Mutating a nanobody against a Rhodobacterales ABM domain protein

The starting design is a 117-residue nanobody modelled against an ABM domain-containing protein from Rhodobacterales. All structures and binding outcomes here are computed, and none has been measured.

Target sequence: MGIARIRMIDFFNAEDSHAFEKEYVKIAGSLLPLATNLIMTRTSDESLLHIAIYNNEQDADASLAPIQKFMSEYQKLFKDTMYLHGPVSLNHVKLDEG

Starting nanobody: QVQLQESGGGLVQAGGSLRLSCKASGIIFSLYVMTWYRQAPGKERELVALINTRGDIKTVDSVKGRFTISRDNVQNTVYLEMNNLKPEDTAVYYCNAVNKNTDDDYWGQGTQVTVSS

In silico complex, binder last:
């Protein structure tokens, strides 16, 4: 059963949120190699929503230290962070053939 | 103030055993996923074994069957029982505590384990 880890981040200002987004997109795959899906969406100029999906809870737990070390380096930029998690009941992905 | 304090490292001959301990203070220990990492000179820090808040365990293949992680939520301590030690197990071993509901990422100072041939 898949596990989702969800992080909603509000930033103090738009410039920092866009700079963070740009940096994270470059490294996310190498930072969280156990994730089967990494999804990040911009919900406002000052906010991002991130979803990581794992095959099992042990992989999700093993991913906590690397992501939290990365986040701690940027936490001064965060006005607020909200954490959600739970089992994945639907993950429908269509392959884009081009 | 959060502190993670490792102990139990040392010098041991190949085939020997050691038990590492990591005592935590300043956190609600039962809410934290506890992990042992190790770092050999010139190498990246690597996960060795993890025990989550429910007691589920993940152990890397290279130490499976030889190392056992456990936790004592009364004593706020996580253990790594290391048996049949090999020279390739030589490293500084670090205790880590993380909580999936925060950005907290706590590390101990490390304890040296040296396995002679």
């Amino acid at each position: 059963m898949g596990i989702a880890r969800i992080r909603m981040i509000d930033f103090f200002n738009a410039e920092d949120s866009h700079a963070f987004e740009k940096e994270y997109v470059k490294i996310a795959g190498s930072l969280l190699p156990l994730a089967t899906n990494l999804i990040m969406t911009r919900t406002s100029d000052e906010s991002l929503l991130h979803i990581a999906i794992y095959n099992n809870e042990q992989d999700a737990d093993a991913s906590l230290a690397p992501i939290q070390k990365f986040m701690s380096e940027y936490q001064k930029l965060f006005k607020d962070t909200m954490y959600l998690h739970g089992p994945v009941s639907l993950n429908h992905v269509k392959l884009d053939e081009g | 103030q959060v502190q993670l304090q490792e102990s139990g490292g040392g010098l041991v001959q190949a085939g020997g055993s050691l038990r590492l301990s990591c005592k935590a203070s300043g956190i609600i220990f039962s809410l934290y996923v506890m992990t042992w990492y190790r770092q050999a000179p010139g190498k990246e820090r690597e996960l060795v074994a993890l025990i989550n808040t429910r007691g589920d365990i993940k152990t890397v293949d290279s130490v499976k069957g030889r190392f056992t992680i456990s936790r004592d939520n009364v004593q706020n301590t996580v253990y790594l029982e290391m048996n049949n030690l090999k020279p390739e197990d030589t490293a500084v071993y670090y205790c880590n505590a993380v909580n999936k509901n925060t950005d907290d990422d706590y590390w101990g100072q490390g304890t040296q384990v040296t396995v002679s041939s």

Residues are numbered sequentially along each chain, not by an antibody scheme. The nanobody's CDR1, CDR2 and framework Leu47 meet a helical stretch of the target from Glu57 to Ala62, where binder Arg54 and Lys58 form salt bridges with target Glu57 and Asp59. CDR3 lies along the target's helical Leu64, Ala65 and Gln68 and reaches its strand residues Arg5, Arg7, Tyr83 and His85.

Every mutation is in the nanobody. Each mutant is made from, and compared with, the parent sequence, meaning the best design so far.

1. What does D56L do in CDR2, where Asp56 sits close to the like charge of target Glu57? Result: predicted binding is stronger, and D56L joins the parent sequence. Leu56 packs against target Glu57 and Gln58, and binder Asn52 gains a hydrogen bond to that glutamate. The mutation probably replaces repulsion with useful nonpolar contact.

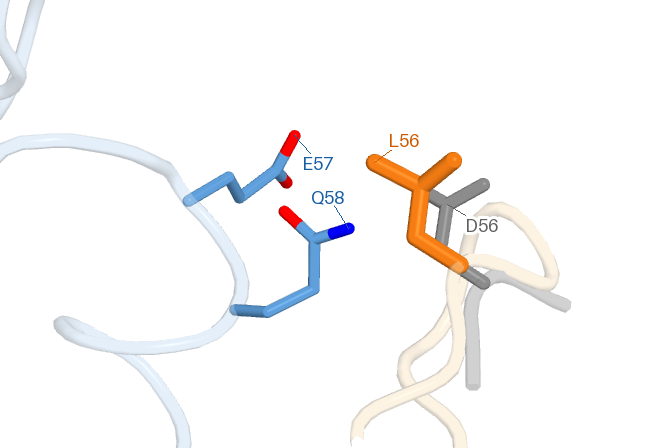
D56L beside target Glu57 and Gln58, with the old side chain gray, the new one orange and target residues blue. In every panel, a dashed line is a polar contact in that particular model; the text counts only contacts that most of the models share.

2. In CDR3, Lys100 rests against target Arg5, Leu64 and His85. How does K100H fare? Result: predicted binding is weaker. His100 contacts target Leu64 and Tyr83 instead, and other contacts lapse, including the hydrogen bond from binder Asn52 to target Glu57. In this loop, the shorter, stiffer side chain may fit only at its neighbours' expense.

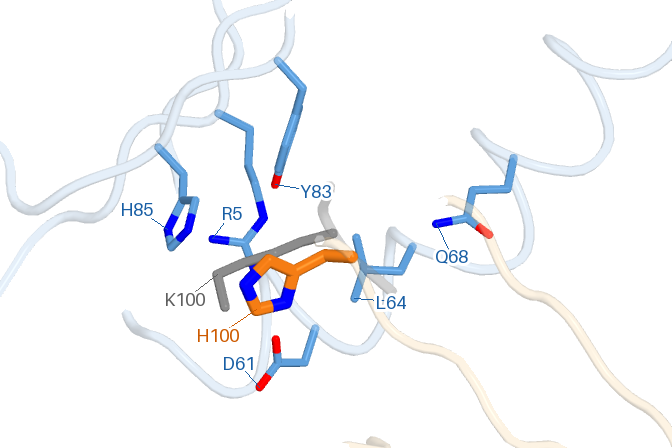
K100H with target Arg5, Asp61, Leu64, Gln68, Tyr83 and His85.

3. Asp104 in CDR3 hydrogen-bonds to target Gln68 through backbone. What follows from D104T? Result: the mutant has weaker predicted binding. Thr104 only grazes Gln68. Binder Asn101 gains a hydrogen bond to target His85, but binder Val98 and Asn99 lose contacts with the target helix, suggesting that the branched threonine shifts the loop.

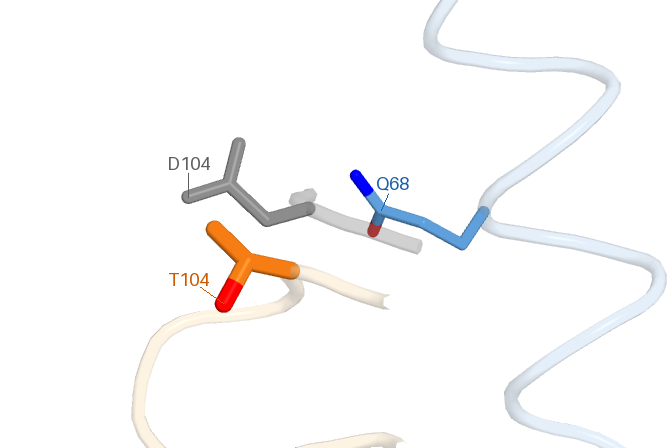
D104T near target Gln68.

4. Thr102 in CDR3 also has a backbone hydrogen bond with target Gln68. What happens with T102V? Result: predicted binding is much weaker, with no reliable pose. Valine has threonine's shape without its hydroxyl, so that group may support the loop, though the contacts do not show how.

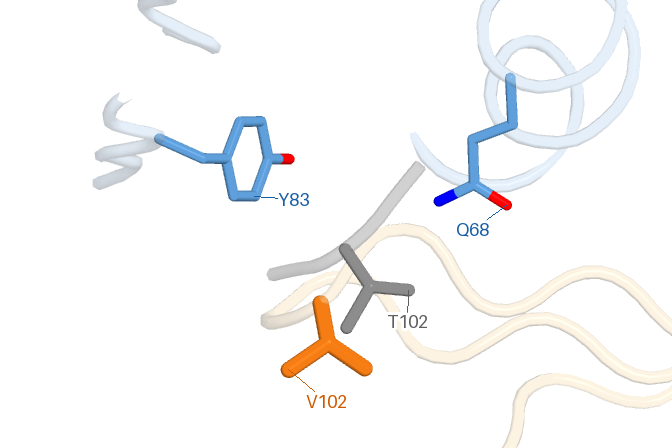
T102V with target Gln68 and Tyr83.

5. In CDR2, Leu56 lies against target Glu57 and Gln58, while Ile57 only brushes Gln58. What about L56T/I57Q? Result: the pair greatly weakens predicted binding and leaves the placement uncertain. Threonine may be too short to keep leucine's packing, but neither mutation is tested alone.

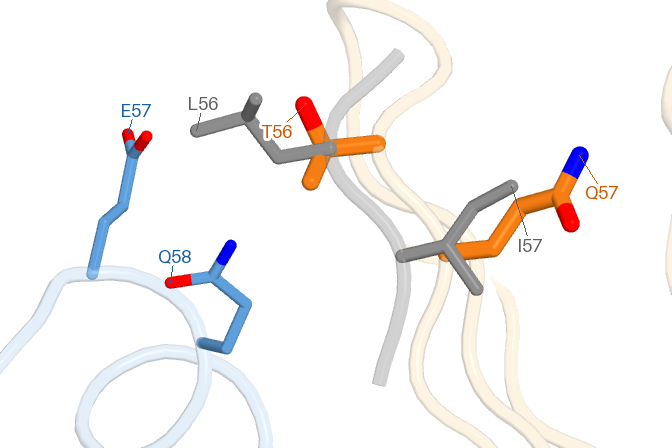
L56T/I57Q beside target Glu57 and Gln58.

6. How does L56I/V98L/D103F fare across CDR2 and CDR3? Leu56 contacts target Glu57 and Gln58, and Val98 contacts target Leu64, Ala65 and Gln68. Asp103 forms a salt bridge with target Arg7 and both packs against and hydrogen-bonds to target Tyr83. Result: predicted binding is far weaker, and no dependable pose emerges. Altered shape, added bulk or the removed charge could each contribute.

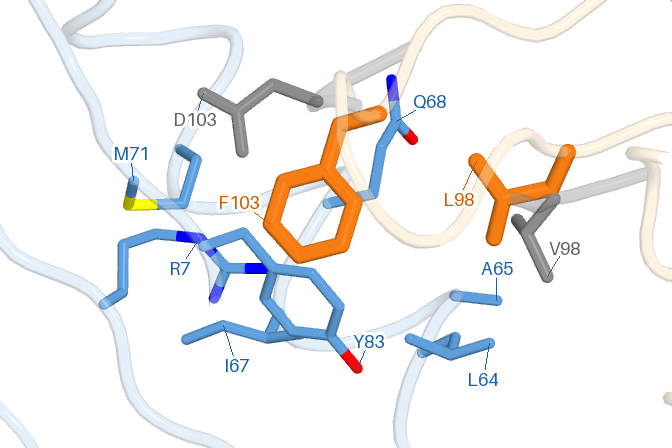
V98L and D103F with target Arg7, Leu64, Ala65, Ile67, Gln68, Met71 and Tyr83.

7. Asn52 in CDR2 hydrogen-bonds to target Glu57 and Asp61. What does N52R make of these acidic partners? Result: predicted binding becomes much weaker, without a trustworthy pose. The charge is complementary, but arginine is probably too long for a spot that a compact amide fills.

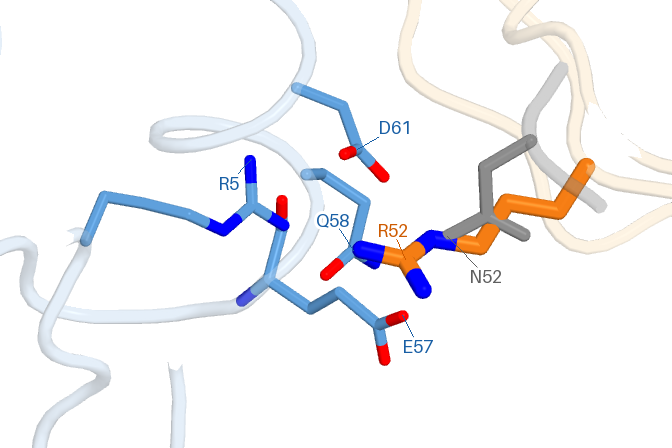
N52R laid onto the earlier design's pose, with target Arg5, Glu57, Gln58 and Asp61.

8. Asn99 in CDR3 has a backbone hydrogen bond with target Gln68. What is the effect of N99D? Result: weaker binding is predicted. Asp99 keeps no consistent contact with the target. Binder Lys100 gains a salt bridge to target Glu57 but leaves target Arg5 and His85, and binder Val98 leaves target Gln68. The added charge may rearrange an already acidic loop.

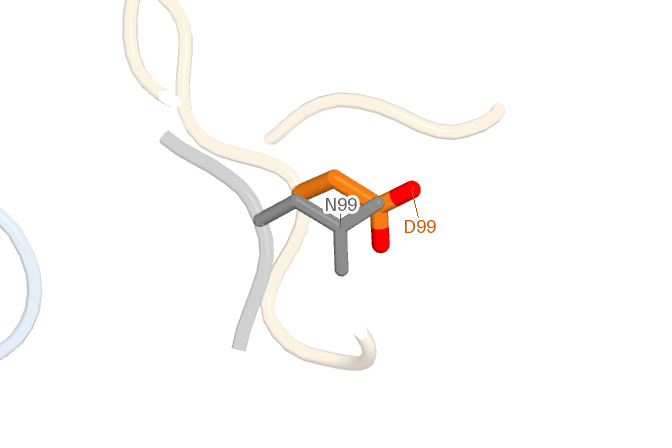
N99D, with no target residue close enough to be drawn.

9. What does N52P do to the CDR2 asparagine that bonds to target Glu57 and Asp61? Result: predicted binding is far weaker, and the pose is unresolved. Proline cannot donate hydrogen bonds and constrains the backbone. Together with N52R, this suggests a need for a small donor here.

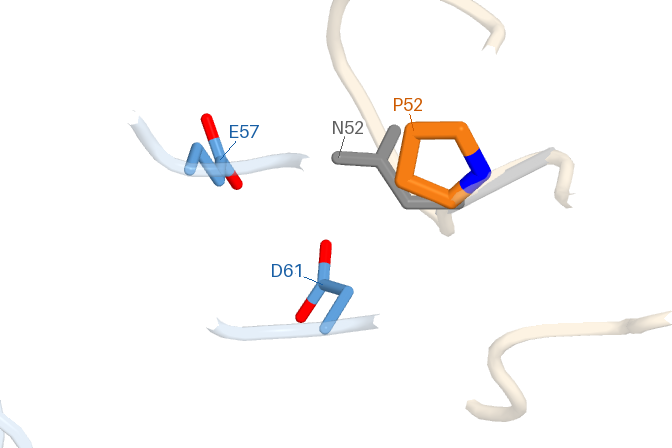
N52P laid onto the earlier design's pose, with target Glu57 and Asp61.

10. Asp105 in CDR3 sits at the fringe of target Ala65, Gln68 and Lys69. How does D105E compare? Result: predicted binding is weaker, and the placement is doubtful. Glutamate keeps the charge and extends its reach, but the old residue's faint contacts do not explain the loss.

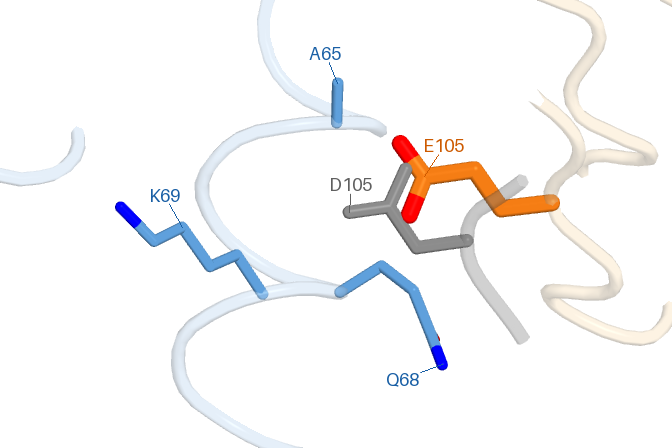
D105E with target Ala65, Gln68 and Lys69.

11. Val33 in CDR1 presses against target Asp61. What comes of V33N? Result: much weaker binding is predicted, with no settled pose. Asparagine could in principle bond to the aspartate, but valine's compact nonpolar shape seems to matter more.

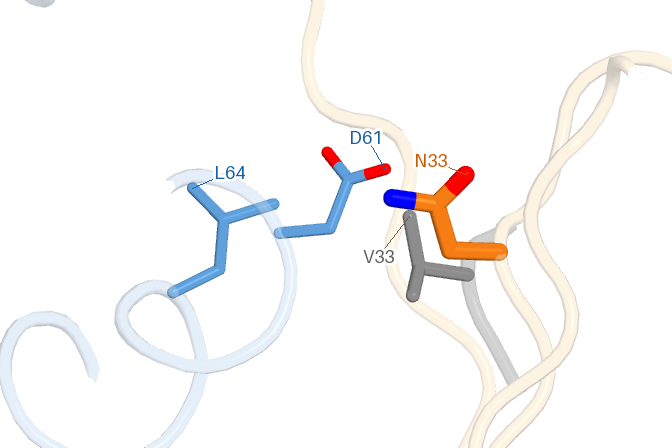
V33N beside target Asp61 and Leu64.

12. What about V33L/N96S/D103F? Val33 contacts target Asp61, Asn96 in CDR3 skims target Ala65, and Asp103 holds target Arg7 and Tyr83. Result: predicted binding is again far weaker, with no convincing pose. D103F also appears in mutant 6, which makes it a suspect, but neither mutant isolates it.

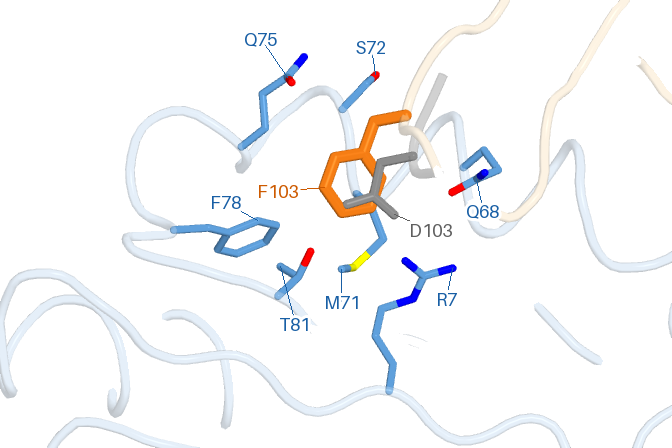
D103F with target Arg7, Gln68, Met71, Ser72, Gln75, Phe78 and Thr81.

13. Asp105 makes only glancing contact with target Ala65, Gln68 and Lys69. What does D105N change? Result: predicted binding is stronger, and the parent sequence takes up D105N. Asn105 hydrogen-bonds to the backbone of target Ala65 and binder Asn101 bonds to target His85, although binder Asp103 and Asp104 lose backbone hydrogen bonds. Given D105E, a neutral residue appears to suit this spot better than an acid, and the amide can also donate a hydrogen bond.

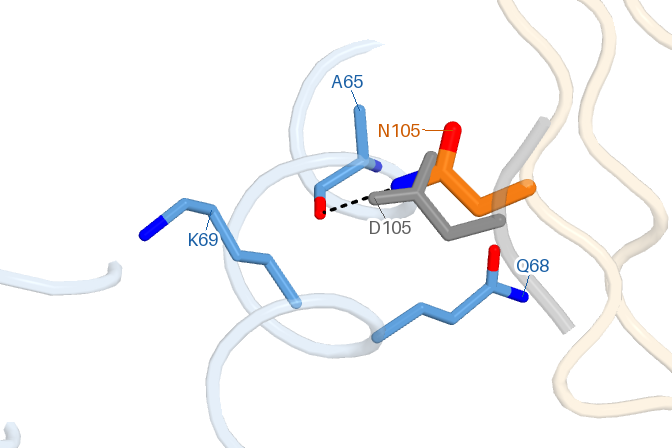
D105N with target Ala65, Gln68 and Lys69.

14. Asn96 hardly reaches target Ala65, while Asp103 has its salt bridge to target Arg7 and its hydrogen bond and packing with target Tyr83. How does N96F/D103L fare? Result: the pair strengthens predicted binding, and both mutations are carried forward. Phe96 and the binder's framework Tyr37 cover target Ala65, and Leu103 lies against target Gln68 and Tyr83. Binder Lys100 gains bonds to target Asp61 and Tyr83, while binder Leu47 and Val98 lose some packing. New nonpolar contact plausibly outweighs the lost salt bridge, though the credit cannot be divided.

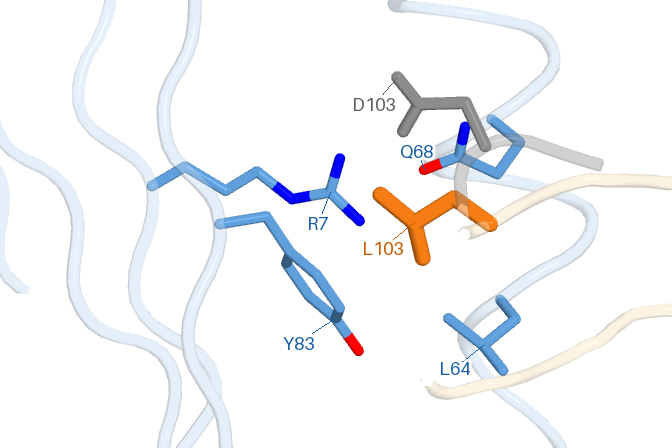
D103L with target Arg7, Leu64, Gln68 and Tyr83, the old binder laid onto the new pose.

15. Lys100 now forms salt bridges with target Glu57 and Asp61, has backbone hydrogen bonds with target Tyr83 and His85, and leans on His85. What does K100H do in this setting? Result: predicted binding is about the same, so the parent sequence stays. His100 keeps only the backbone bond with Tyr83, and the contacts do not explain why so little changes. Comparison with mutant 2 suggests that histidine's effect depends on its surroundings.

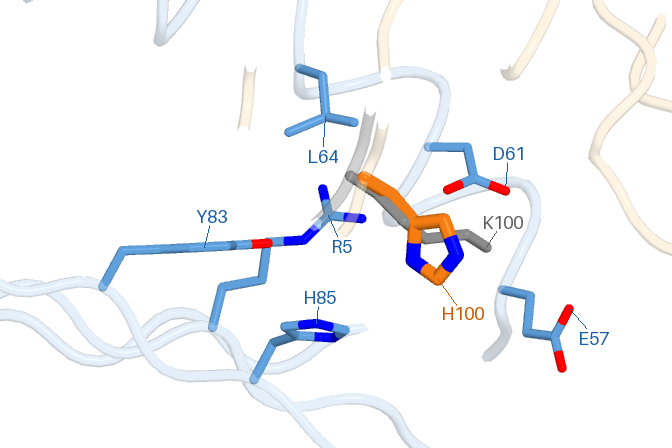
K100H with target Arg5, Glu57, Asp61, Leu64, Tyr83 and His85.

16. Leu103 sits against target Gln68 and Tyr83. What is the effect of L103F? Result: predicted binding is much weaker. Phe103 additionally touches target Arg7 and Leu64, but binder Lys100 loses its backbone hydrogen bonds with target Tyr83 and His85. The ring may push the loop off the strand, which would also fit mutants 6 and 12.

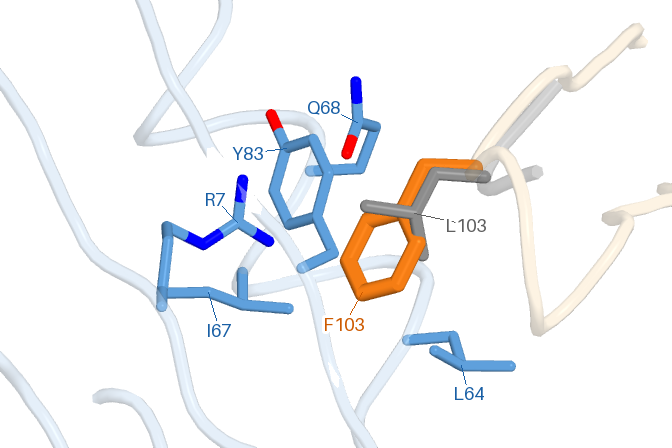
L103F with target Arg7, Leu64, Ile67, Gln68 and Tyr83.

17. How does K100H/N101G/N105A fare in CDR3? Lys100 engages target Glu57, Asp61, Tyr83 and His85, Asn101 hydrogen-bonds to target His85, and Asn105 now just grazes target Gln68. Result: stronger binding is predicted, and all three mutations are kept. His100 nestles among target Arg5, Leu64, Tyr83 and His85 and hydrogen-bonds to Tyr83. Both His100 and Gly101 make backbone hydrogen bonds with target Arg7, and Ala105 rests on target Gln68. Binder Leu103 moves from target Gln68 and Tyr83 to Arg7. Glycine's flexibility may let histidine settle in, but no mutant separates its role from alanine's.

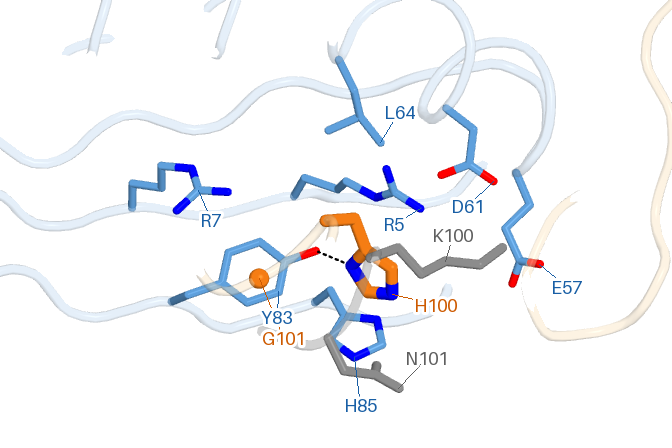
K100H and N101G with target Arg5, Arg7, Glu57, Asp61, Leu64, Tyr83 and His85.

Mutant 17 is the best design overall, differing from the start by D56L/N96F/K100H/N101G/D103L/D105A. Its predicted binding is much stronger than the starting design's, and its interface is modelled with confidence.

Final nanobody: QVQLQESGGGLVQAGGSLRLSCKASGIIFSLYVMTWYRQAPGKERELVALINTRGLIKTVDSVKGRFTISRDNVQNTVYLEMNNLKPEDTAVYYCFAVNHGTLDAYWGQGTQVTVSS

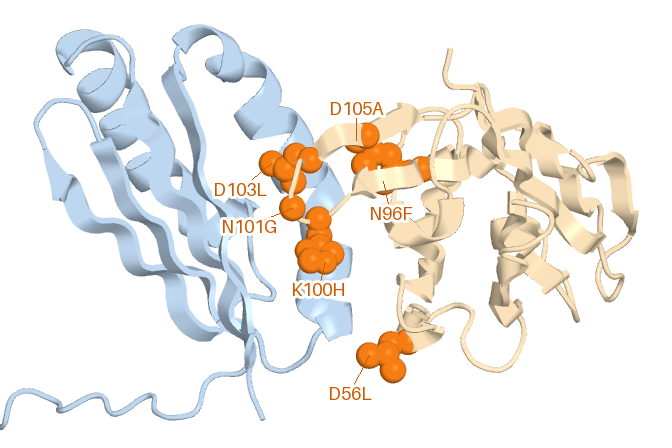
The whole final complex, target pale blue and binder pale orange, with side chains that differ from the start as orange spheres.

What does this target want from a binder? At the acidic stretch from target Glu57 to Asp61, the predictions favor a small hydrogen-bond donor at binder Asn52 and leucine rather than an acid at binder position 56. Binder Arg54 and Lys58 supply complementary charges, though neither is varied here. Along target Asp61 to Gln68, the favored design offers mostly nonpolar surfaces: binder Val33, Tyr37, Leu47, Leu50, Phe96 and Val98, with a small neutral residue at 105.

At the target's strands, the predictions favor binder His100 and Gly101 as introduced together with Ala105, with Leu103 fitting against target Arg7, Ile67 and Met71. They argue against arginine or proline at binder position 52, asparagine at 33, phenylalanine at 103 and acids at 99 or 105. They also favor keeping binder Thr102 and Asp104, where even modest substitutions weaken predicted binding, perhaps by disturbing the shape of CDR3.